Designing a minibinder for a Mycolicibacterium insubricum kinase

The target is a serine/threonine protein kinase from Mycolicibacterium insubricum.

Target sequence: MLPPGIDGNGCAPDTAGSTQPSIVCKGSGTAGDPSRLTLTGAGDKAGLDAAFNQVVNRTKVVLCPGNIQSPGPWRRSAAPQVSAGTLMCGWQDKTPVVAWTDESRLLVVVAEGAPGVDALTALYRWWTTHS

Starting binder sequence: GVENFSPEEKKAYEEAAEIMKDFMPERFAKIIAENLISNGLYEDIRELLERYKRGELSKEEFAKEVLRVQRENLPVPQQ

Structure prediction before any mutation:
Amino acid sequence: MLPPGIDGNGCAPDTAGSTQPSIVCKGSGTAGDPSRLTLTGAGDKAGLDAAFNQVVNRTKVVLCPGNIQSPGPWRRSAAPQVSAGTLMCGWQDKTPVVAWTDESRLLVVVAEGAPGVDALTALYRWWTTHS
Amino acid sequence: GVENFSPEEKKAYEEAAEIMKDFMPERFAKIIAENLISNGLYEDIRELLERYKRGELSKEEFAKEVLRVQRENLPVPQQ
Repeated sequence: MLPPGIDGNGCAPDTAGSTQPSIVCKGSGTAGDPSRLTLTGAGDKAGLDAAFNQVVNRTKVVLCPGNIQSPGPWRRSAAPQVSAGTLMCGWQDKTPVVAWTDESRLLVVVAEGAPGVDALTALYRWWTTHS
Repeated sequence: GVENFSPEEKKAYEEAAEIMKDFMPERFAKIIAENLISNGLYEDIRELLERYKRGELSKEEFAKEVLRVQRENLPVPQQ
């Protein structure tokens, strides 16, 4: 299932030669929403962690807005005692990035926003309301 | 970031990351150490390093204590 606020009609398979299946989706165009969302499926936990680590390796990692751990275990409000995966906030050059794993679905998601003032804050707030 | 650390902060960062890399990917160990020291927790890390050097903590216990400092001082992402 795609996160809310992502247009499923704007998704296509990623042809970049990844060894794991990936889908790239365009954002809806709404300010503060991601401009691009990349979803990569893993076969197991080790593959999930390796895929996430590759994203981390190409990202200048910073704390998430609000002094929040990055990378850090993220929690659903419905199950606040249980980690659902790992989330990271950062920058790839001038592009703000929020990336996370969903361990139950074996999925790595990378959300990219448009550059701009407070762009990472806007992207993280999108994540808090759409994943 | 690390580029702005004092010599004492940089030493603590390097030592903590070196110990923790036995238990997590090295990049994650470096990010955790950098985040804690950048957020006013240098003294906490320095004290844990001293306990490790005195033999009061194993490498594994050191890593667990650093993660405890992170958990107690930095909130986690929540949806």

All structures here are computed, and every effect on binding is an estimate that no experiment has tested.

Is P77A predicted to harm or help the complex? It helps. The binder's Pro77 pairs its backbone with target Arg75 and rests against Ile68, Gly72, Trp74, Leu87 and Trp127. Alanine keeps the pairing and trades Ile68 and Gly72 for Tyr124, while neighbouring binder Gln78 gains a hydrogen bond to target Ser77. Removing the rigid ring may let this short strand settle more comfortably. The variant becomes the incumbent, the best design so far and the basis for the next step.

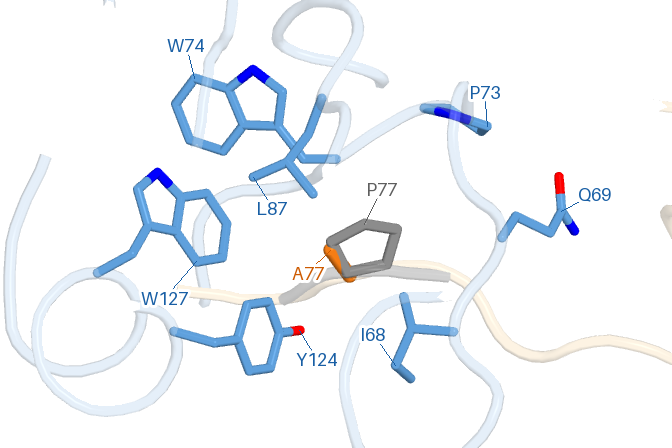
P77A, with the old side chain in gray, the new in orange, and target residues including Trp74, Tyr124 and Trp127 in blue. Here and below, any dashes link polar atoms that lie close in one sampled model; the discussion ignores those that don't recur across predictions.

Is modelled binding worse or better with P75E? Far worse, so the incumbent stays. Pro75, in the binder loop before the strand, lies against target Asn67 and Ile68 and shares a backbone hydrogen bond with Gln69. With glutamate, no reliable bound arrangement emerges. A negative charge may be unwelcome beside the nonpolar Ile68.

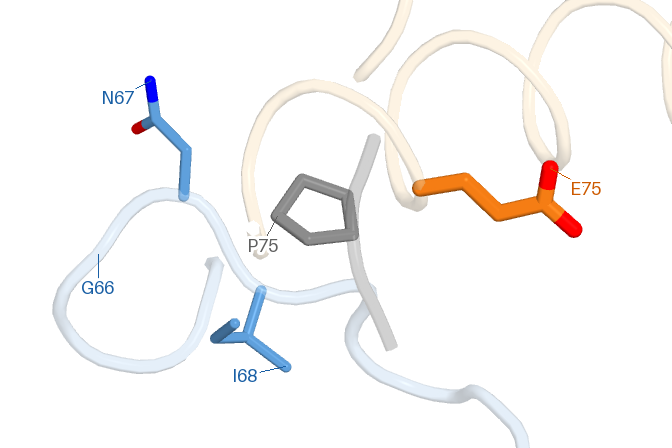
P75E laid onto the earlier design's pose, beside target Gly66, Asn67 and Ile68.

Is complex formation predicted to be favoured or disfavoured by R27Q? Disfavoured, and the mutation is dropped. Arg27, on the binder's second helix, hydrogen-bonds to the backbone of target Thr59. The shorter glutamine may not reach that far, though the variant's placement is too uncertain to tell.

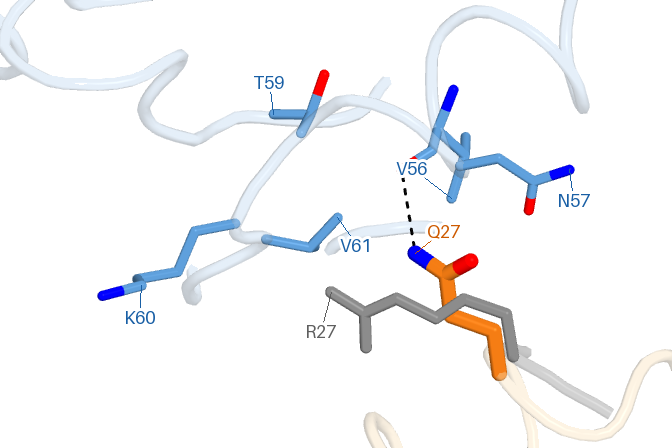
R27Q with target Val56, Asn57, Thr59, Lys60 and Val61.

What happens to predicted binding if we go with R71I? It gets much weaker, so arginine stays. Arg71, on the binder's fourth helix, only grazes target Gln69, yet the isoleucine variant cannot be placed with confidence. The contacts do not explain so large a loss.

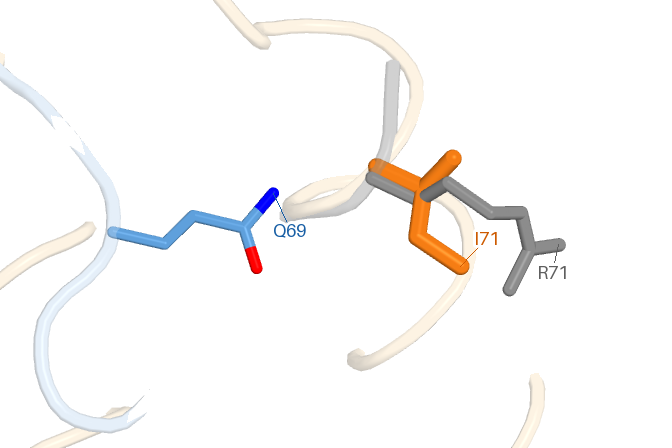
R71I superimposed on the earlier design's pose, near target Gln69.

Does R27N/Q70R/L74F favour or disfavour computed binding? It favours binding, and all three mutations are carried forward. Binder Asn27 replaces the bond to target Thr59 with hydrogen bonds to Asn53 and Asn57, amide meeting amide. On the fourth helix, Arg70 keeps glutamine's hold on target Gln69 and also reaches the backbone of Pro71. In the loop, Phe74 retains the contacts with target Gln69 and spreads its larger surface onto Leu63 and Asn67.

Elsewhere, binder Glu34 gains a salt bridge to target Lys60, while Pro75 and Ala77 lose touch with target Asn67 and Leu87, respectively. No single mutation can be given the credit.

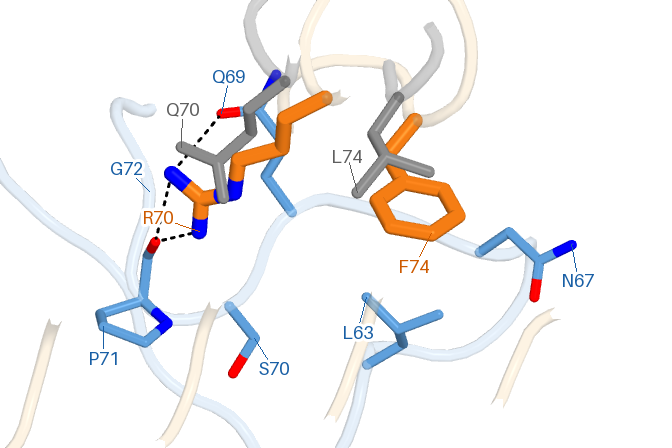
L74F and Q70R with target Leu63, Asn67, Gln69 and Pro71.

After F28H/A63V, how well is this binder expected to bind? Better than before, and the pair joins the incumbent. Phe28, on the second helix, lies against target Phe52, Val56 and Pro71. Histidine keeps only Pro71 of these, but its polar ring hydrogen-bonds to Asn53. Binder position 63, on the fourth helix, makes no lasting target contact as either residue. Binder Glu34 loses its salt bridge, and Asn35 loosens from target Leu63 and Ser70. The gain could come from the new bond or from an internal effect of valine.

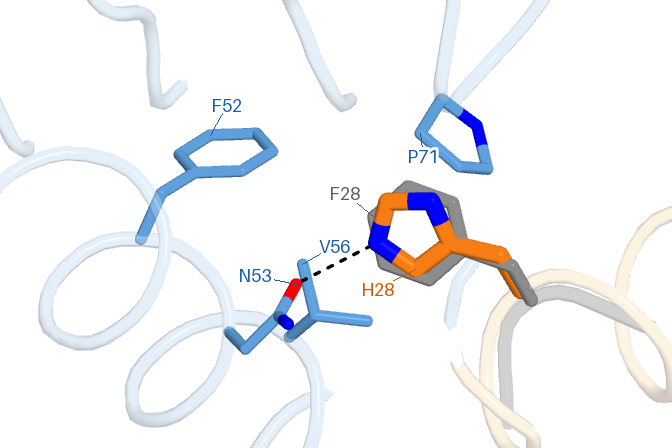
F28H with target Phe52, Asn53, Val56 and Pro71.

Is N35Q harmful or helpful to the modelled complex? Very helpful, and it is kept. Asn35, on the binder's second helix, now only brushes target Leu63 and Ser70. Glutamine carries the same amide one carbon farther out, packing against Leu63 and hydrogen-bonding to the Ser70 backbone. The extra reach probably restores what the previous step lost.

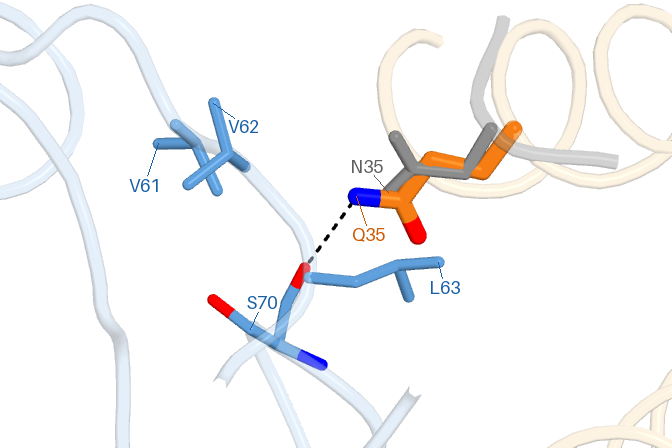
N35Q with target Val61, Val62, Leu63 and Ser70.

Is predicted binding worse or better with Q78D? Worse, so the incumbent stands. Gln78, in the binder's strand, touches and hydrogen-bonds to target Ser77. Aspartate instead forms a salt bridge with target Arg75. Binder Gln79 also loses its bond to target Trp127 and its contact with Thr128, and Phe74 leaves target Asn67. The new charge pair apparently fails to repay these losses.

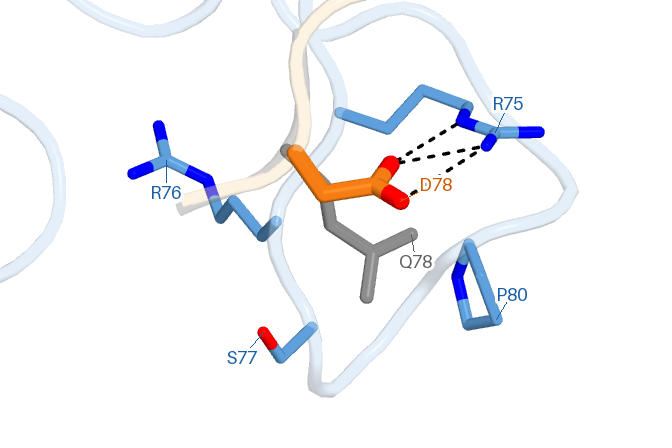
Q78D with target Arg75, Arg76, Ser77 and Pro80.

Is complex formation expected to be favoured or disfavoured by R70Q/V76E/A77P? Strongly disfavoured, and none of the three is kept. Binder Gln70 still touches target Gln69 but lacks arginine's hydrogen bonds to Gln69 and Pro71. In the loop, Glu76 keeps valine's contact with target Pro73 and adds a salt bridge to Arg75. Binder Pro77 touches more of the target than alanine does, while His28 and Ile31 both come away from target Pro71. The blame cannot be divided, but added contacts evidently do not guarantee a gain.

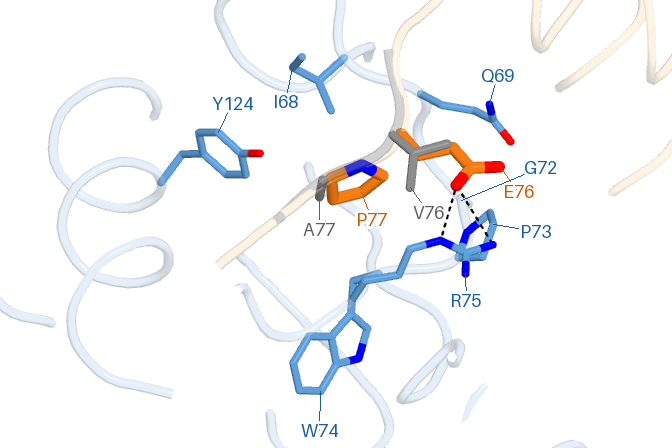
A77P and V76E with target Ile68, Pro73, Trp74 and Arg75.

What happens to computed binding with V76Q? It weakens sharply, and valine stays. The binder's Val76 sits against target Pro73, whereas the glutamine variant finds no dependable position on the target. A compact nonpolar side chain probably suits the proline ring better than a flexible polar one.

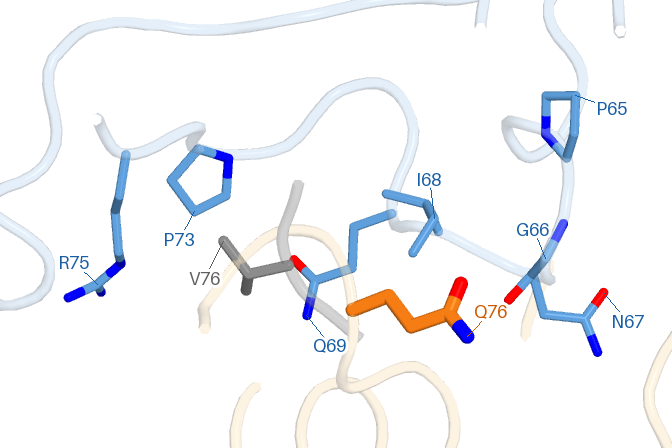
V76Q laid onto the earlier design's pose, with target Ile68, Gln69, Pro73 and Arg75.

Does P75R favour or disfavour predicted binding? It does neither, so the incumbent keeps proline. Arginine preserves the contact with target Ile68 and the backbone bond to Gln69, and adds hydrogen bonds to the backbones of Gly66 and Asn67. Binder Gln79, however, loses target Ser131, and these changes may cancel. The earlier setback with glutamate therefore seems to involve more than losing proline's ring.

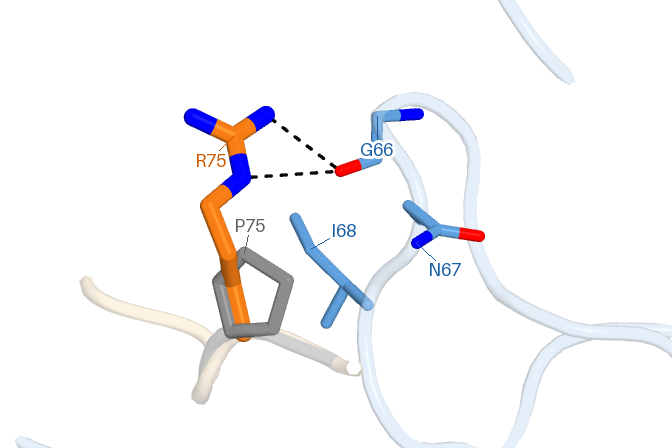
P75R with target Gly66, Asn67 and Ile68.

After N39R, how well is the binder expected to bind? About as well as before, and the mutation is not adopted. Asn39, on the second helix, hardly reaches target Leu63. Arginine lies against it and hydrogen-bonds to target Asn67, but the cost of ordering a long, flexible side chain may offset the benefit.

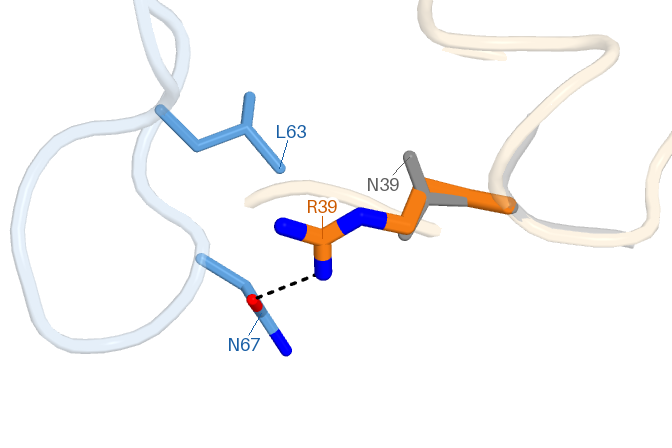
N39R with target Leu63 and Asn67.

Is V76E on its own predicted to be harmful or helpful? Very harmful, and it is discarded. Where binder Val76 rests on target Pro73, glutamate yields no trustworthy model of the complex, so the salt bridge seen in the triple mutant cannot be counted on. Together with V76Q, this suggests that the site disfavours long polar side chains, charged or not.

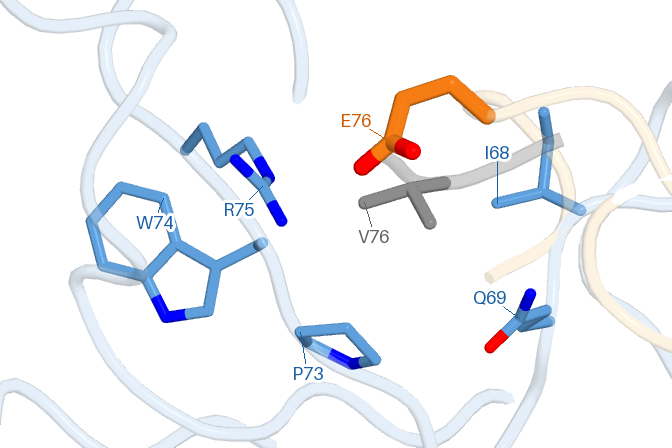
V76E superimposed on the earlier design's pose, near target Pro73, Trp74 and Arg75.

Is modelled binding worse or better with F74M/Q78F? Worse, leaving the incumbent unchanged. Binder Met74 keeps target Leu63 and the backbone bond to Gln69 but loses the aromatic ring's contact with Asn67. Binder Phe78 gives up the hydrogen bond to target Ser77 and leans on Arg75 and Pro80. Either mutation, or both, could be responsible.

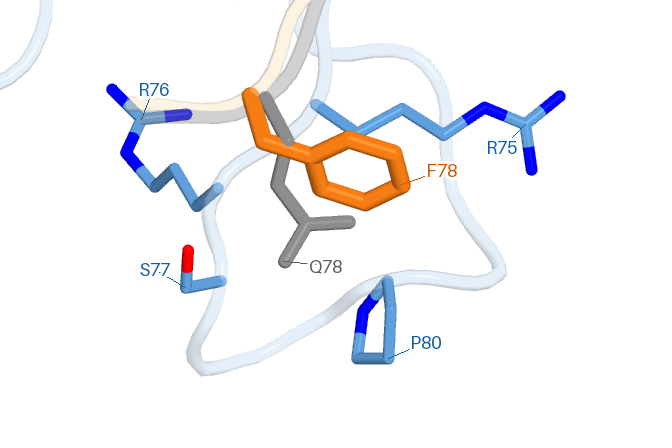
Q78F with target Arg75, Arg76, Ser77 and Pro80.

Is complex formation predicted to be favoured or disfavoured by Q78Y? Disfavoured, so glutamine remains. Like phenylalanine, tyrosine lies against target Arg75 and Pro80 and leaves Ser77. Every replacement tried at binder position 78 loses that hydrogen bond, which suggests it is worth more than the alternative contacts.

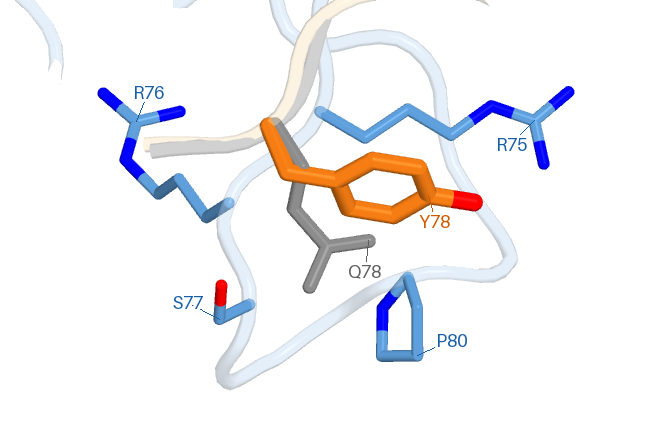
Q78Y with target Arg75, Arg76, Ser77 and Pro80.

What happens to expected binding if we go with N27L/I31F/A77L? It gets far weaker, and the set is rejected. In the incumbent, Asn27 hydrogen-bonds to target Asn57, Ile31 fits against target Val61 and Pro71, and Ala77 against target Trp74 and Trp127. The variant has no convincing bound arrangement. Leucine cannot make the side-chain bond at 27, and added bulk may crowd the other sites, but these effects are not separated.

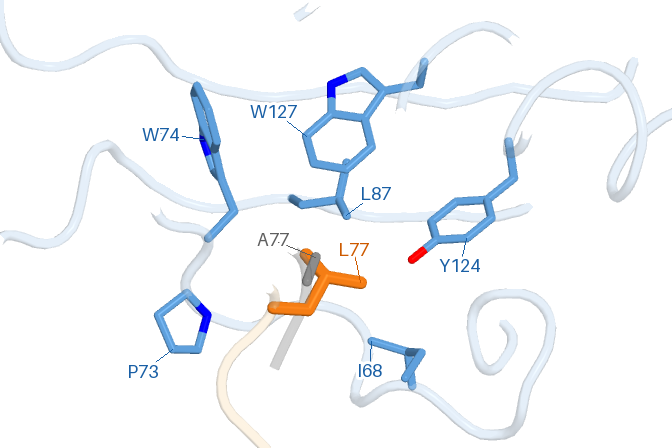
A77L with target Trp74, Leu87, Tyr124 and Trp127.

The best design overall is the incumbent established by N35Q. It carries R27N/F28H/N35Q/A63V/Q70R/L74F/P77A, has a confidently modelled interface, and is predicted to bind far better than the start.

Final binder sequence: GVENFSPEEKKAYEEAAEIMKDFMPENHAKIIAEQLISNGLYEDIRELLERYKRGELSKEEFVKEVLRVRRENFPVAQQ

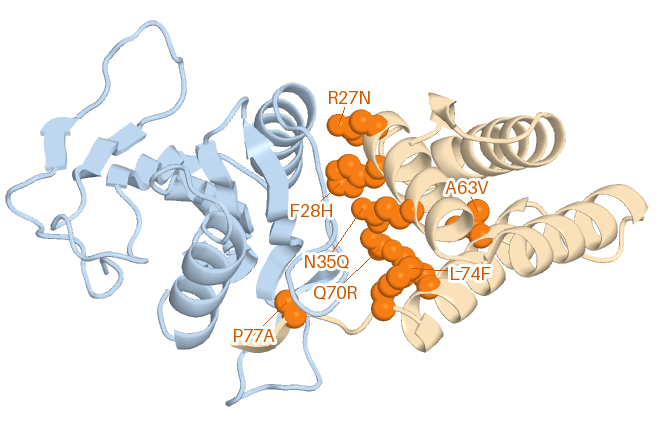
The whole final complex, with the target in pale blue, the binder in pale orange, and side chains that differ from the start as orange spheres.

For this target, the predictions favour a short binder strand that pairs with the backbone of target Arg75 and Ser77. It does best with a small alanine at 77 against target Trp74 and Trp127, and glutamine at 78 bonding to target Ser77. Binder Gln79, never varied, extends to target Thr128 and Ser131. In the preceding loop, the favoured choices are a compact nonpolar valine at 76 on target Pro73, and proline or arginine at 75.

On the binder's helices, the clearest predicted preference is glutamine at 35, long enough to reach target Leu63 and Ser70, while Ile31 supplies nonpolar contact nearby. Hydrogen-bonding Asn27, His28 and Arg70, like the loop's aromatic Phe74, are supported only as parts of combinations. The predictions argue against glutamine at 27, isoleucine at 71, glutamate at 75, long polar residues at 76, and aspartate or aromatic rings at 78.